# Designing a minibinder for a plant TIR domain

The target comes from a TIR domain-containing protein of rosids, a large group of flowering plants. Its site combines an exposed strand, a neighbouring loop and helix rich in polar and aromatic residues, and a hydrophobic patch. The 91-residue minibinder pairs its fourth strand with the exposed strand and lays its first helix against the patch.

Target sequence: MEAIKDSAATIAVISRRYADSRWCLEELARVVEYRKLLLPVFYQVDPSHVRKQKGPFEQDFLNLEERFGVEKVARWRRAMEKAGGISGWDSRIWE

Starting binder sequence: QKSNFTYEIIDDPEFTVVGDDDDEEVEVEPDDPAAKKARKLIRAVIENEAEKIGDENGVDKITVTIKRIAIRVSDDGDLVFMASVEYELRN

Backbone model:
Amino acid sequence: MEAIKDSAATIAVISRRYADSRWCLEELARVVEYRKLLLPVFYQVDPSHVRKQKGPFEQDFLNLEERFGVEKVARWRRAMEKAGGISGWDSRIWE
Amino acid sequence: QKSNFTYEIIDDPEFTVVGDDDDEEVEVEPDDPAAKKARKLIRAVIENEAEKIGDENGVDKITVTIKRIAIRVSDDGDLVFMASVEYELRN
Repeated sequence: MEAIKDSAATIAVISRRYADSRWCLEELARVVEYRKLLLPVFYQVDPSHVRKQKGPFEQDFLNLEERFGVEKVARWRRAMEKAGGISGWDSRIWE
Repeated sequence: QKSNFTYEIIDDPEFTVVGDDDDEEVEVEPDDPAAKKARKLIRAVIENEAEKIGDENGVDKITVTIKRIAIRVSDDGDLVFMASVEYELRN
């Protein structure tokens, strides 16, 4: 098998404070929308909480919706959903 | 096929520290404590992932270039970062 390939990827370390602000969420949304390779690292968080915006992220997303409106935040929720659905690395299992 | 698997990490990114949630970017020196901590974590992730990626793709060499690191430190002291990397996959 012969493969010479360039890939551009984003490593996103997703911790319980990932959704504190729109900064990380804007970058994540761009990676997802441009279909770039994403390598999530679930650092001391449950990937299902990332996918569903629950647990440590629940209140953060409610706060964002209050500040920016549900429609704008929906873009960020979709990005989190896609990131949480990727087979990434869970720090709790190989730490 | 894999008698001599290798990796190379090109760790010379442009560092940016975001101190607030309003998208203000501040570049920091390479020896900034948060930048050093982020780079150690990123290198550990790459070292564990590059070998697996090489195996899954049947390549002998992977070169990973760290392009950009964006760091946020919360009031609780949690380190949140995002790193852009490029992989070159070669037989």

All structures and outcomes here are computed, not measured, so real binding may differ. Each round makes substitutions in the binder and compares the result with the working design, the best one so far.

## Round 1: V80S

Binder V80, on the fourth strand, rests against target R17, Y18 and C24. In which direction does V80S move predicted binding?

Upward: predicted binding improves, and V80S enters the working design. The serine stays against target Y18 and hydrogen-bonds to target S15. A small hydroxyl probably suits this partly polar spot better than a branched hydrocarbon.

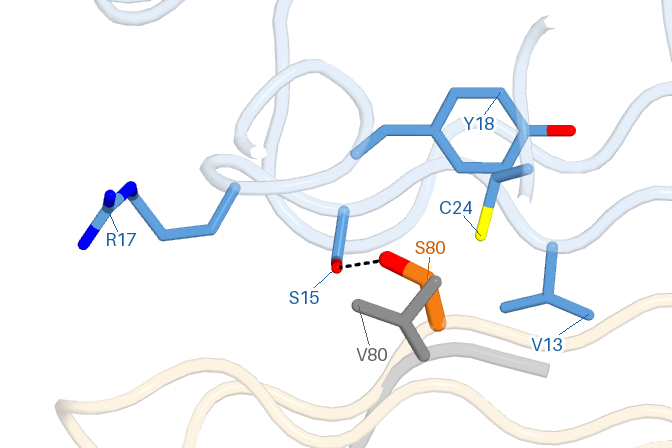
V80S beside target S15, R17, Y18 and C24, with the old side chain gray, the new one orange and target residues blue. In every panel, a dashed line is a polar contact in that particular model; the text follows the consensus of the predictions, so the two can differ.

## Round 2: S74Y

Binder S74, on the third strand, touches target R17. A useful variant should at least match the working design; is S74Y predicted to clear that bar?

No, it falls far short. The tyrosine reaches target D20 and hydrogen-bonds to the backbone of target R17, but binder D23 loses touch with target R22 and W23. The bulky ring may shift how the binder sits.

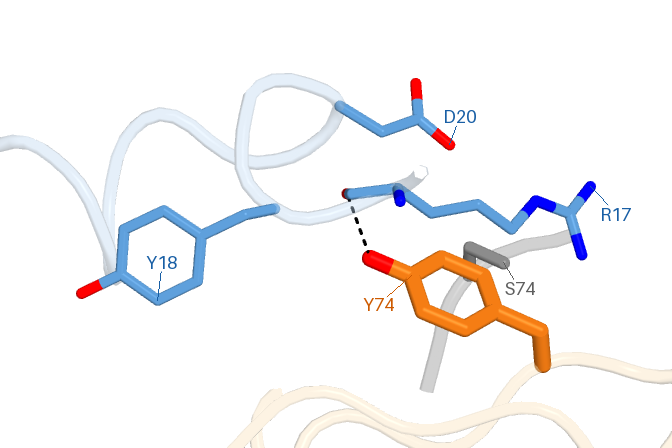
S74Y beside target R17, Y18 and D20.

## Round 3: I71L+L89F

Binder I71, on the third strand, only grazes target W23, and binder L89, late in the fourth, grazes target A3 and I4. Would I71L+L89F be expected to mature affinity?

No, predicted affinity erodes sharply. Binder F89 pairs with the backbone of target K5 and touches target S7, while binder L71 finds no lasting partner. The salt bridge from binder D23 to target R22 disappears, but neither substitution can be singled out as the cause.

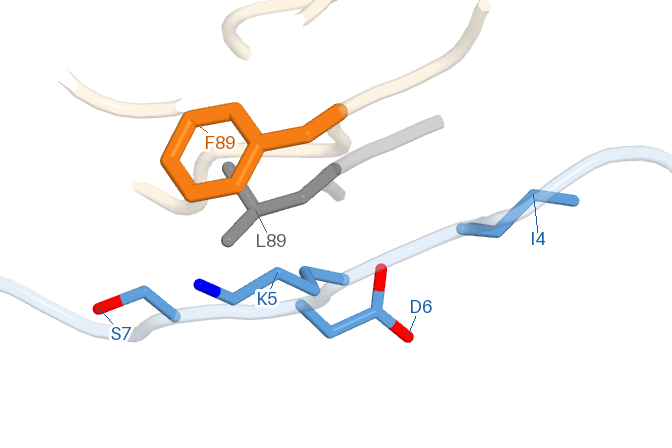
L89F beside target I4, K5, D6 and S7.

## Round 4: I71E+F81H

Binder I71 skims target W23, while binder F81, on the fourth strand, meets target V13 through both backbone and side chain. Does I71E+F81H raise, lower or preserve predicted binding?

It lowers predicted binding greatly. Binder H81 keeps the contacts with target V13, and binder E71 makes no stable one. Both substitutions replace hydrophobic side chains with polar ones, which may weaken the binder's core or the interface.

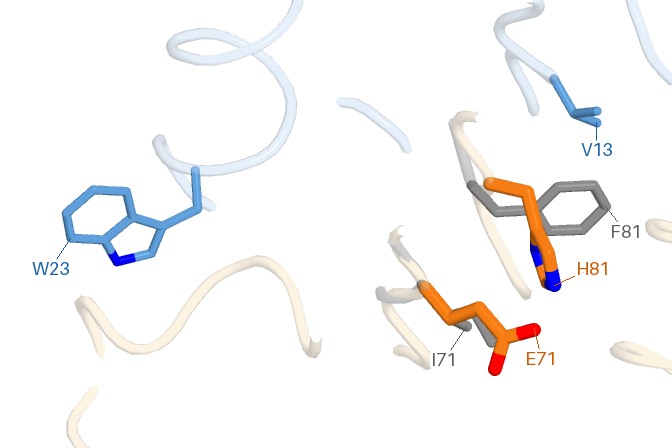
F81H and I71E with target V13 and W23.

## Round 5: A44R+I53L

In the binder's first helix, A44 scarcely reaches target W94 and I53 has no regular target contact. Is A44R+I53L good or bad for predicted binding?

Good, by the prediction, and both substitutions are kept. Binder R44 lies against target W94, while binder L53 remains uninvolved. Arginine's long chain and positive charge suit an aromatic ring, making it the likelier contributor, though it is not tested alone.

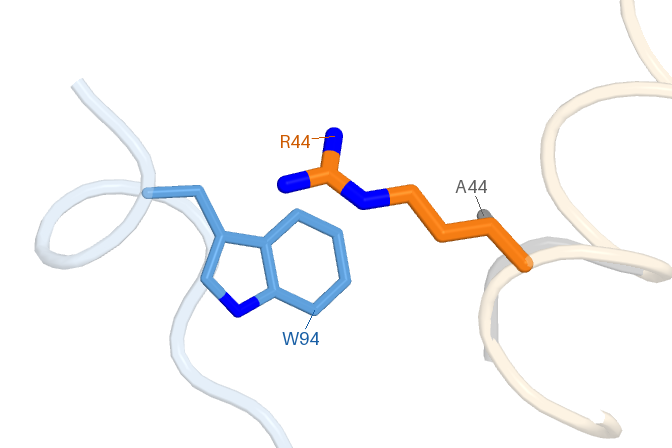
A44R beside target W94.

## Round 6: D75E+Y87H

Binder D75, in a loop, forms a salt bridge with target R17, and binder Y87 pairs with the backbone of target S7. What is the predicted effect of D75E+Y87H?

Negative, and strongly so. Binder H87 keeps the backbone pairing, but binder E75 loses the salt bridge and only brushes target D20. The longer side chain may misplace its charge, although the histidine could also contribute.

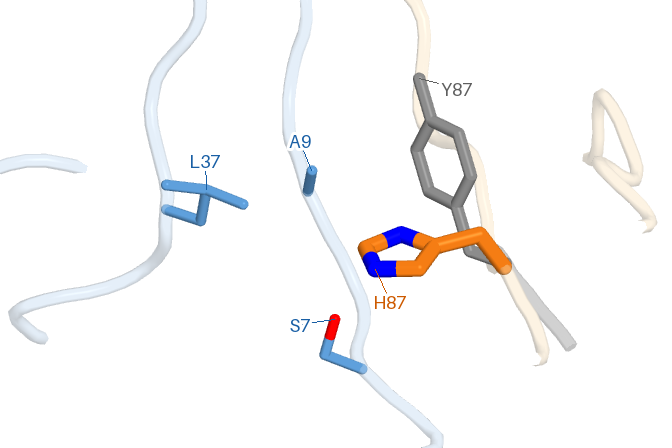
Y87H beside target S7, A9 and L37.

## Round 7: D22L+N48L+D78Q+S80I

Binder D22, in an acidic loop, touches target R22, and binder N48, in the helix, touches target W89. Binder D78 engages target S15, R16 and R17, while binder S80 meets target S15 and Y18. Which way does D22L+N48L+D78Q+S80I shift predicted binding?

Steeply downward. Binder L22 additionally reaches target E26, and binder L48 reaches target I93, but binder Q78 and I80 both lack the hydrogen bond to target S15. Added hydrophobic contact may not repay the lost polar bonds; the blame cannot be divided.

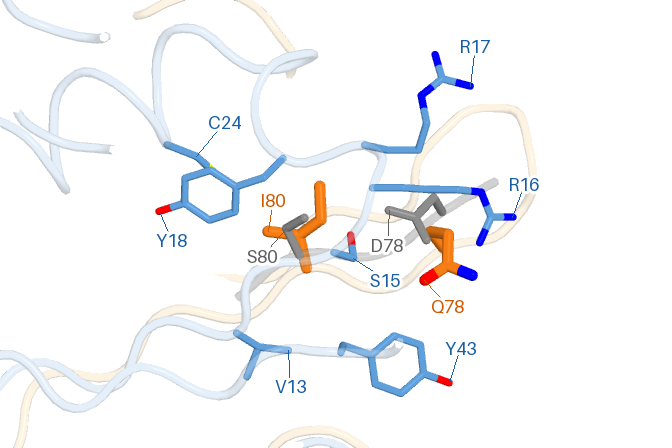
D78Q and S80I near target S15, R16, R17, Y18 and Y43.

## Round 8: D23E+M82N+E86R+E88R

Binder D23 forms a salt bridge with target R22. Along the binder's fourth strand, M82 rests on target A12, Y18, W23 and E27, E86 grazes target S7 and A8, and E88 sits near the like-charged target D6. Is D23E+M82N+E86R+E88R predicted to equal the working design at least?

Yes, it is predicted to surpass it, and all these substitutions carry forward. Both new arginines form salt bridges with target D6. Binder N82 hydrogen-bonds to target Y18, E27 and the backbone of C24, and binder E23 bonds through its backbone to target W23. Turning repulsion into attraction and satisfying polar groups both plausibly help, in unknown shares.

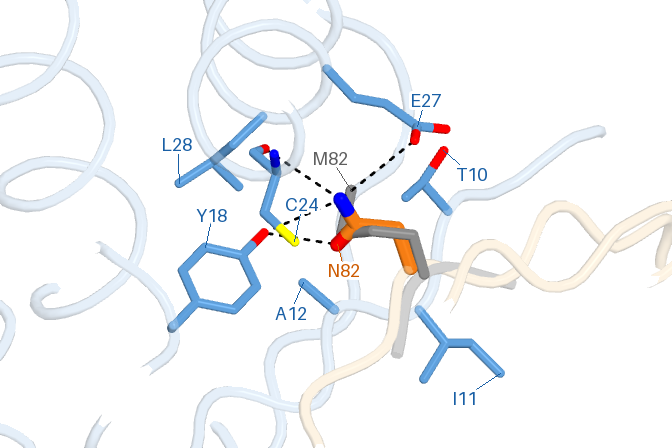
M82N among target A12, Y18, C24 and E27.

## Round 9: D21P+Y87F

Binder D21 hydrogen-bonds to target S21, R22 and W23, touches target F68 and forms a salt bridge with target R67. Binder Y87 meets target S7 and A9. Does D21P+Y87F count as affinity maturation in the prediction?

No, it erodes predicted affinity. Binder F87 keeps its contacts and adds target L39, but binder P21 retains only a touch on target R22. Proline has neither a charge nor a backbone NH, which probably unsettles the loop: its neighbours lose hydrogen bonds too.

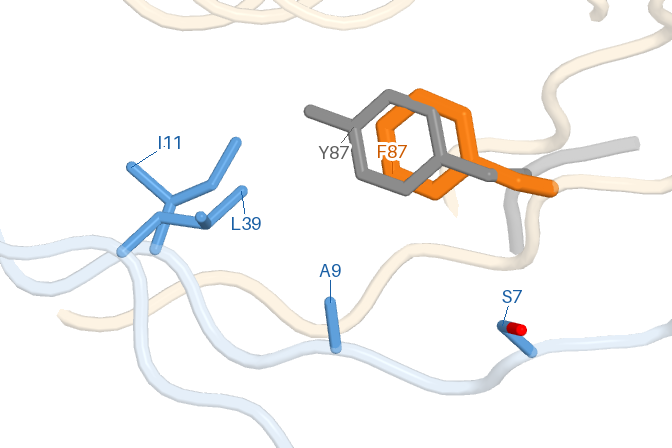
Y87F beside target S7, A9, I11 and L39.

## Round 10: E23D+V45A+S80A+R88Q

Binder E23 bonds to target W23, and binder V45, in the helix, covers target I11 and V41. Binder S80 bonds to target S15, and binder R88 pairs with target D6. Is E23D+V45A+S80A+R88Q expected to raise, lower or preserve binding?

It lowers predicted binding by a wide margin. Binder D23 regains the salt bridge to target R22, but the other new residues give up hydrophobic contact with target V41, the hydrogen bond to S15 and the salt bridge to D6. These losses may add up.

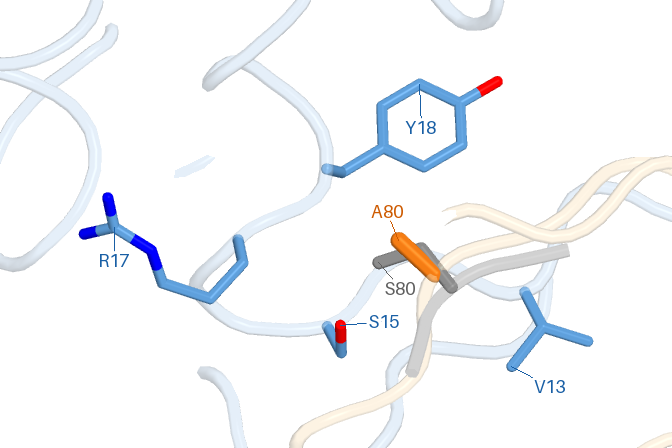
S80A beside target S15, R17 and Y18.

## Round 11: D21Q+S80K+N82H+S84N

Binder D21 engages the target's S21 to W23 stretch and R67. Binder S80 bonds to target S15, binder N82 to target Y18, C24 and E27, and binder S84 hardly touches the target. Is the outlook for D21Q+S80K+N82H+S84N good or bad?

Bad: predicted binding weakens. Binder K80 gains a salt bridge with target D20, and binder N84 a hydrogen bond to target T10. However, binder Q21 merely touches target S21, and binder H82 keeps its hydrogen bond only to target Y18. The lost polar network seems to outweigh the gains.

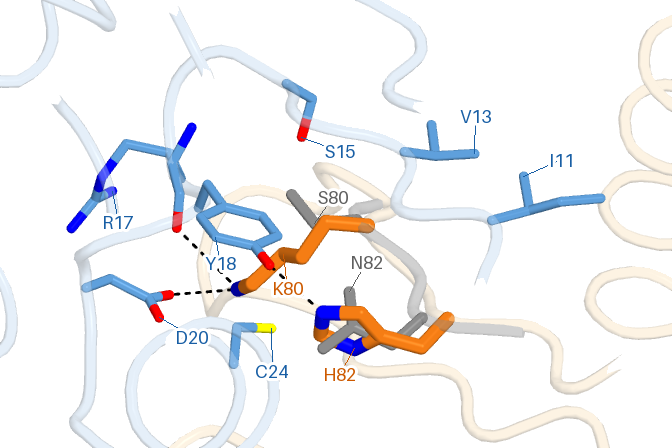
N82H and S80K near target S15, R17, Y18, D20 and C24.

## Round 12: D78S+V85L

Binder D78 hydrogen-bonds to target S15 and R17 and forms a salt bridge with target R16. Binder V85 lies against target A9 and I11. What verdict describes the predicted effect of D78S+V85L?

Neutral, so the working design stays. Binder L85 keeps the same partners, while binder S78 only brushes the target loop. These exposed polar contacts may be worth less than they appear, or the larger leucine may compensate.

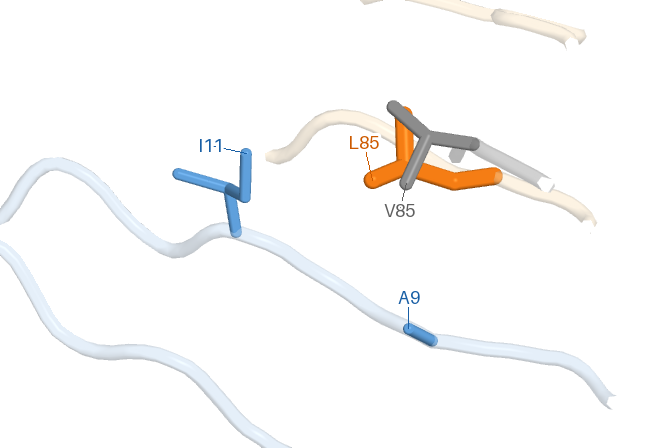
V85L beside target A9 and I11.

## Round 13: N48D+K52R

In the binder's helix, N48 now has no consistent target contact and K52 just reaches target W89. Where does N48D+K52R take predicted binding?

Upward: predicted binding improves, and both substitutions are adopted. Binder D48 rests against target W89 and hydrogen-bonds to it, while binder R52 has no lasting target partner. A carboxylate is a good acceptor for tryptophan's ring NH, a plausible reason, although the pair is never separated.

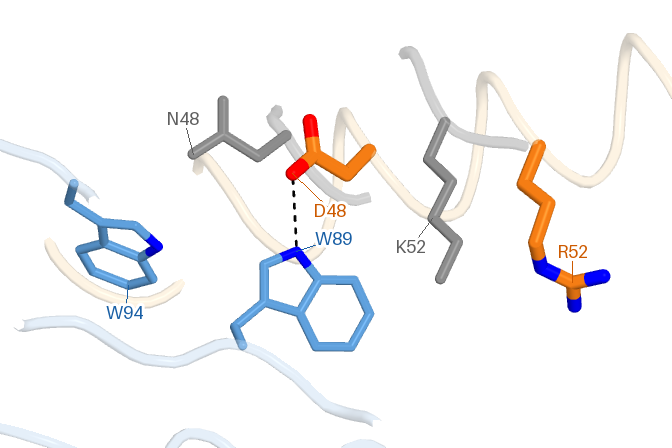
N48D and K52R near target W89 and W94.

## Round 14: I46G

Binder I46, in the helix, presses against target I11. Does I46G reach the working design's standard in the prediction?

No, its predicted binding falls far below. Glycine hardly reaches target I11, and the binder's acidic loop loses hydrogen bonds to target W23. Removing the side chain probably leaves a hydrophobic gap, and glycine also tends to loosen helices.

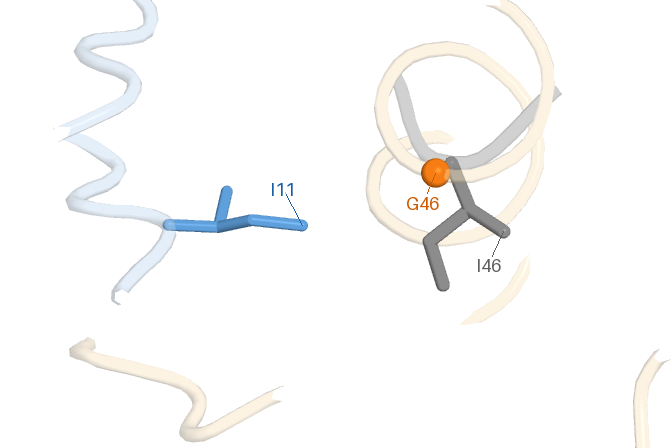
I46G beside target I11.

## Round 15: R72Y+Y87F

Binder R72, on the third strand, forms a salt bridge with target D20, and binder Y87 pairs with the backbone of target S7. Would R72Y+Y87F be an affinity-maturing step, as modelled?

No, modelled affinity declines. Binder F87 preserves the pairing, while binder Y72 turns to target W23 and C24 and hydrogen-bonds to target E27. The lost salt bridge is a likely cost, though Y87F also features in the weaker variant of round 9.

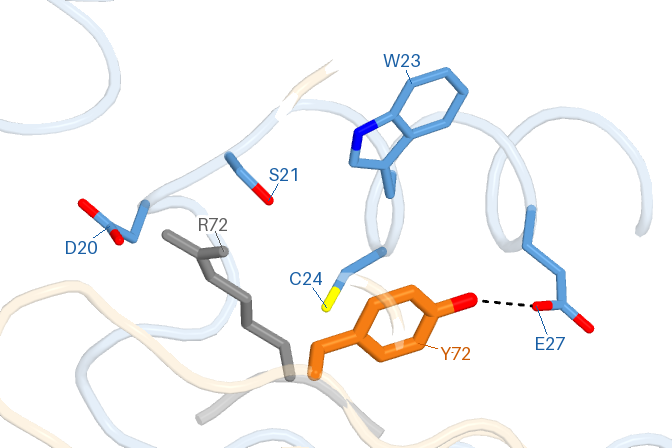
R72Y among target D20, W23, C24 and E27.

## Round 16: I46G+R72Y

Binder I46 contacts target I11, and binder R72 pairs with target D20. Does I46G+R72Y raise, lower or preserve computed binding?

It lowers computed binding. Binder G46 again all but loses target I11, and binder Y72 again trades target D20 for W23, C24 and E27. The drop is smaller than with I46G alone, which the contacts do not clearly explain.

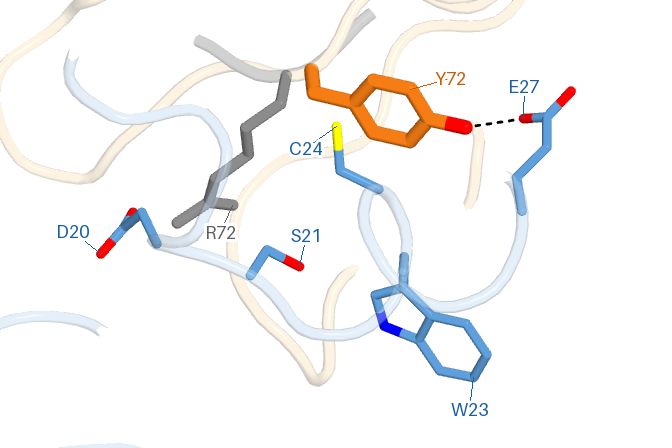
R72Y with target D20, S21, W23, C24 and E27.

## Round 17: I46N

Binder I46 makes a hydrophobic contact with target I11. Is I46N expected to be good or bad for binding?

Bad, with weaker predicted binding. Asparagine scarcely touches target I11, and the binder's acidic loop again loses bonds to target W23. Taken with the glycine variants, this suggests that the position needs hydrophobic bulk.

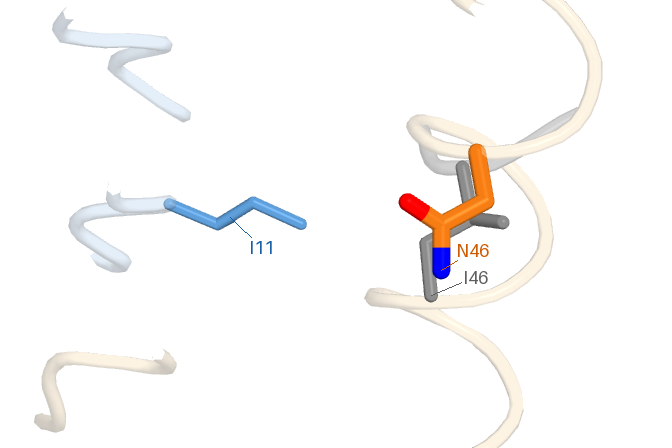
I46N beside target I11.

## Round 18: R72Y+S84D

Binder R72 has its salt bridge to target D20, while binder S84 lightly brushes target A9 and E27. How does R72Y+S84D affect predicted binding?

Negatively. Binder Y72 now hydrogen-bonds to target D20, but without charge attraction. Binder D84 bonds to target T10 yet sits near the like-charged target E27. Both substitutions probably worsen the charge match.

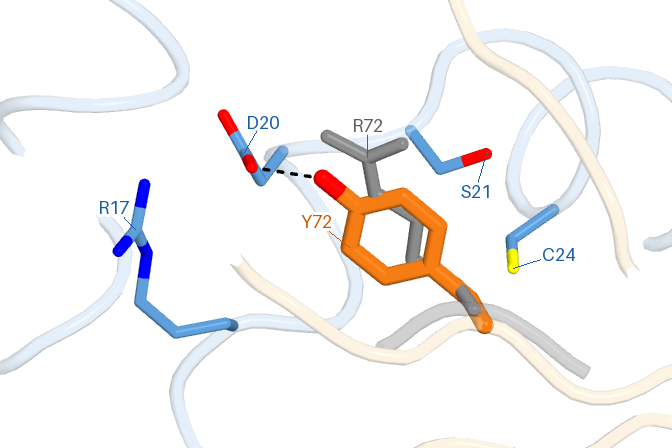
R72Y with target R17, D20, S21 and C24.

## The final design

The best design comes from round 13 and carries D23E+A44R+N48D+K52R+I53L+V80S+M82N+E86R+E88R. Its predicted binding is far better than the starting binder's, and its interface is modelled with confidence.

Final binder sequence: QKSNFTYEIIDDPEFTVVGDDDEEEVEVEPDDPAAKKARKLIRRVIEDEAERLGDENGVDKITVTIKRIAIRVSDDGDLSFNASVRYRLRN

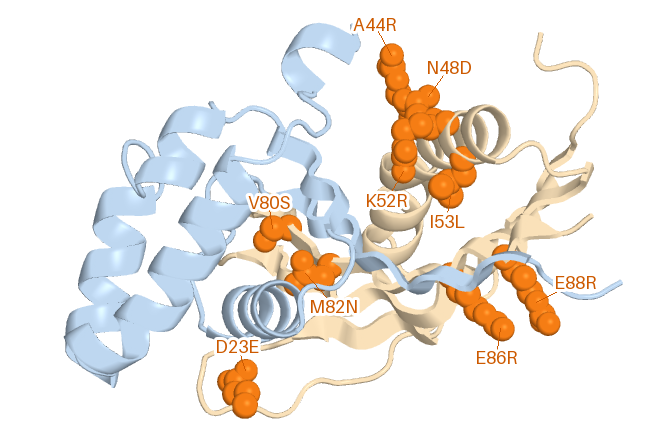
The final complex, with the target pale blue, the binder pale orange and side chains that differ from the start as orange spheres.

## What this target wants

The predictions favor a backbone seam, with binder positions 81, 83, 85, 87 and 89 pairing along target I4 to V13. Beside it they favor hydrophobic helix residues: binder V45 and I46 over target I11, and binder L41 against target V13 and Y43. Binder R44 and D48 appear to suit target W94 and W89.

Near target Y18 and E27, the favored side chains are compact and polar, namely binder S80 and N82. Charges are best matched: binder D21 faces target R67, binder R72 faces target D20, and binder R86 and R88 lie near target D6. Many of these preferences come from combined substitutions and remain inferences.

The predictions argue against a bulky ring at binder position 74 and against glycine or asparagine at 46. Less directly, they discourage replacing binder D21, I71 or R72, or placing acids beside target D6 and E27. Extra contacts alone are a poor guide, since several variants gain them and are still predicted to bind more weakly.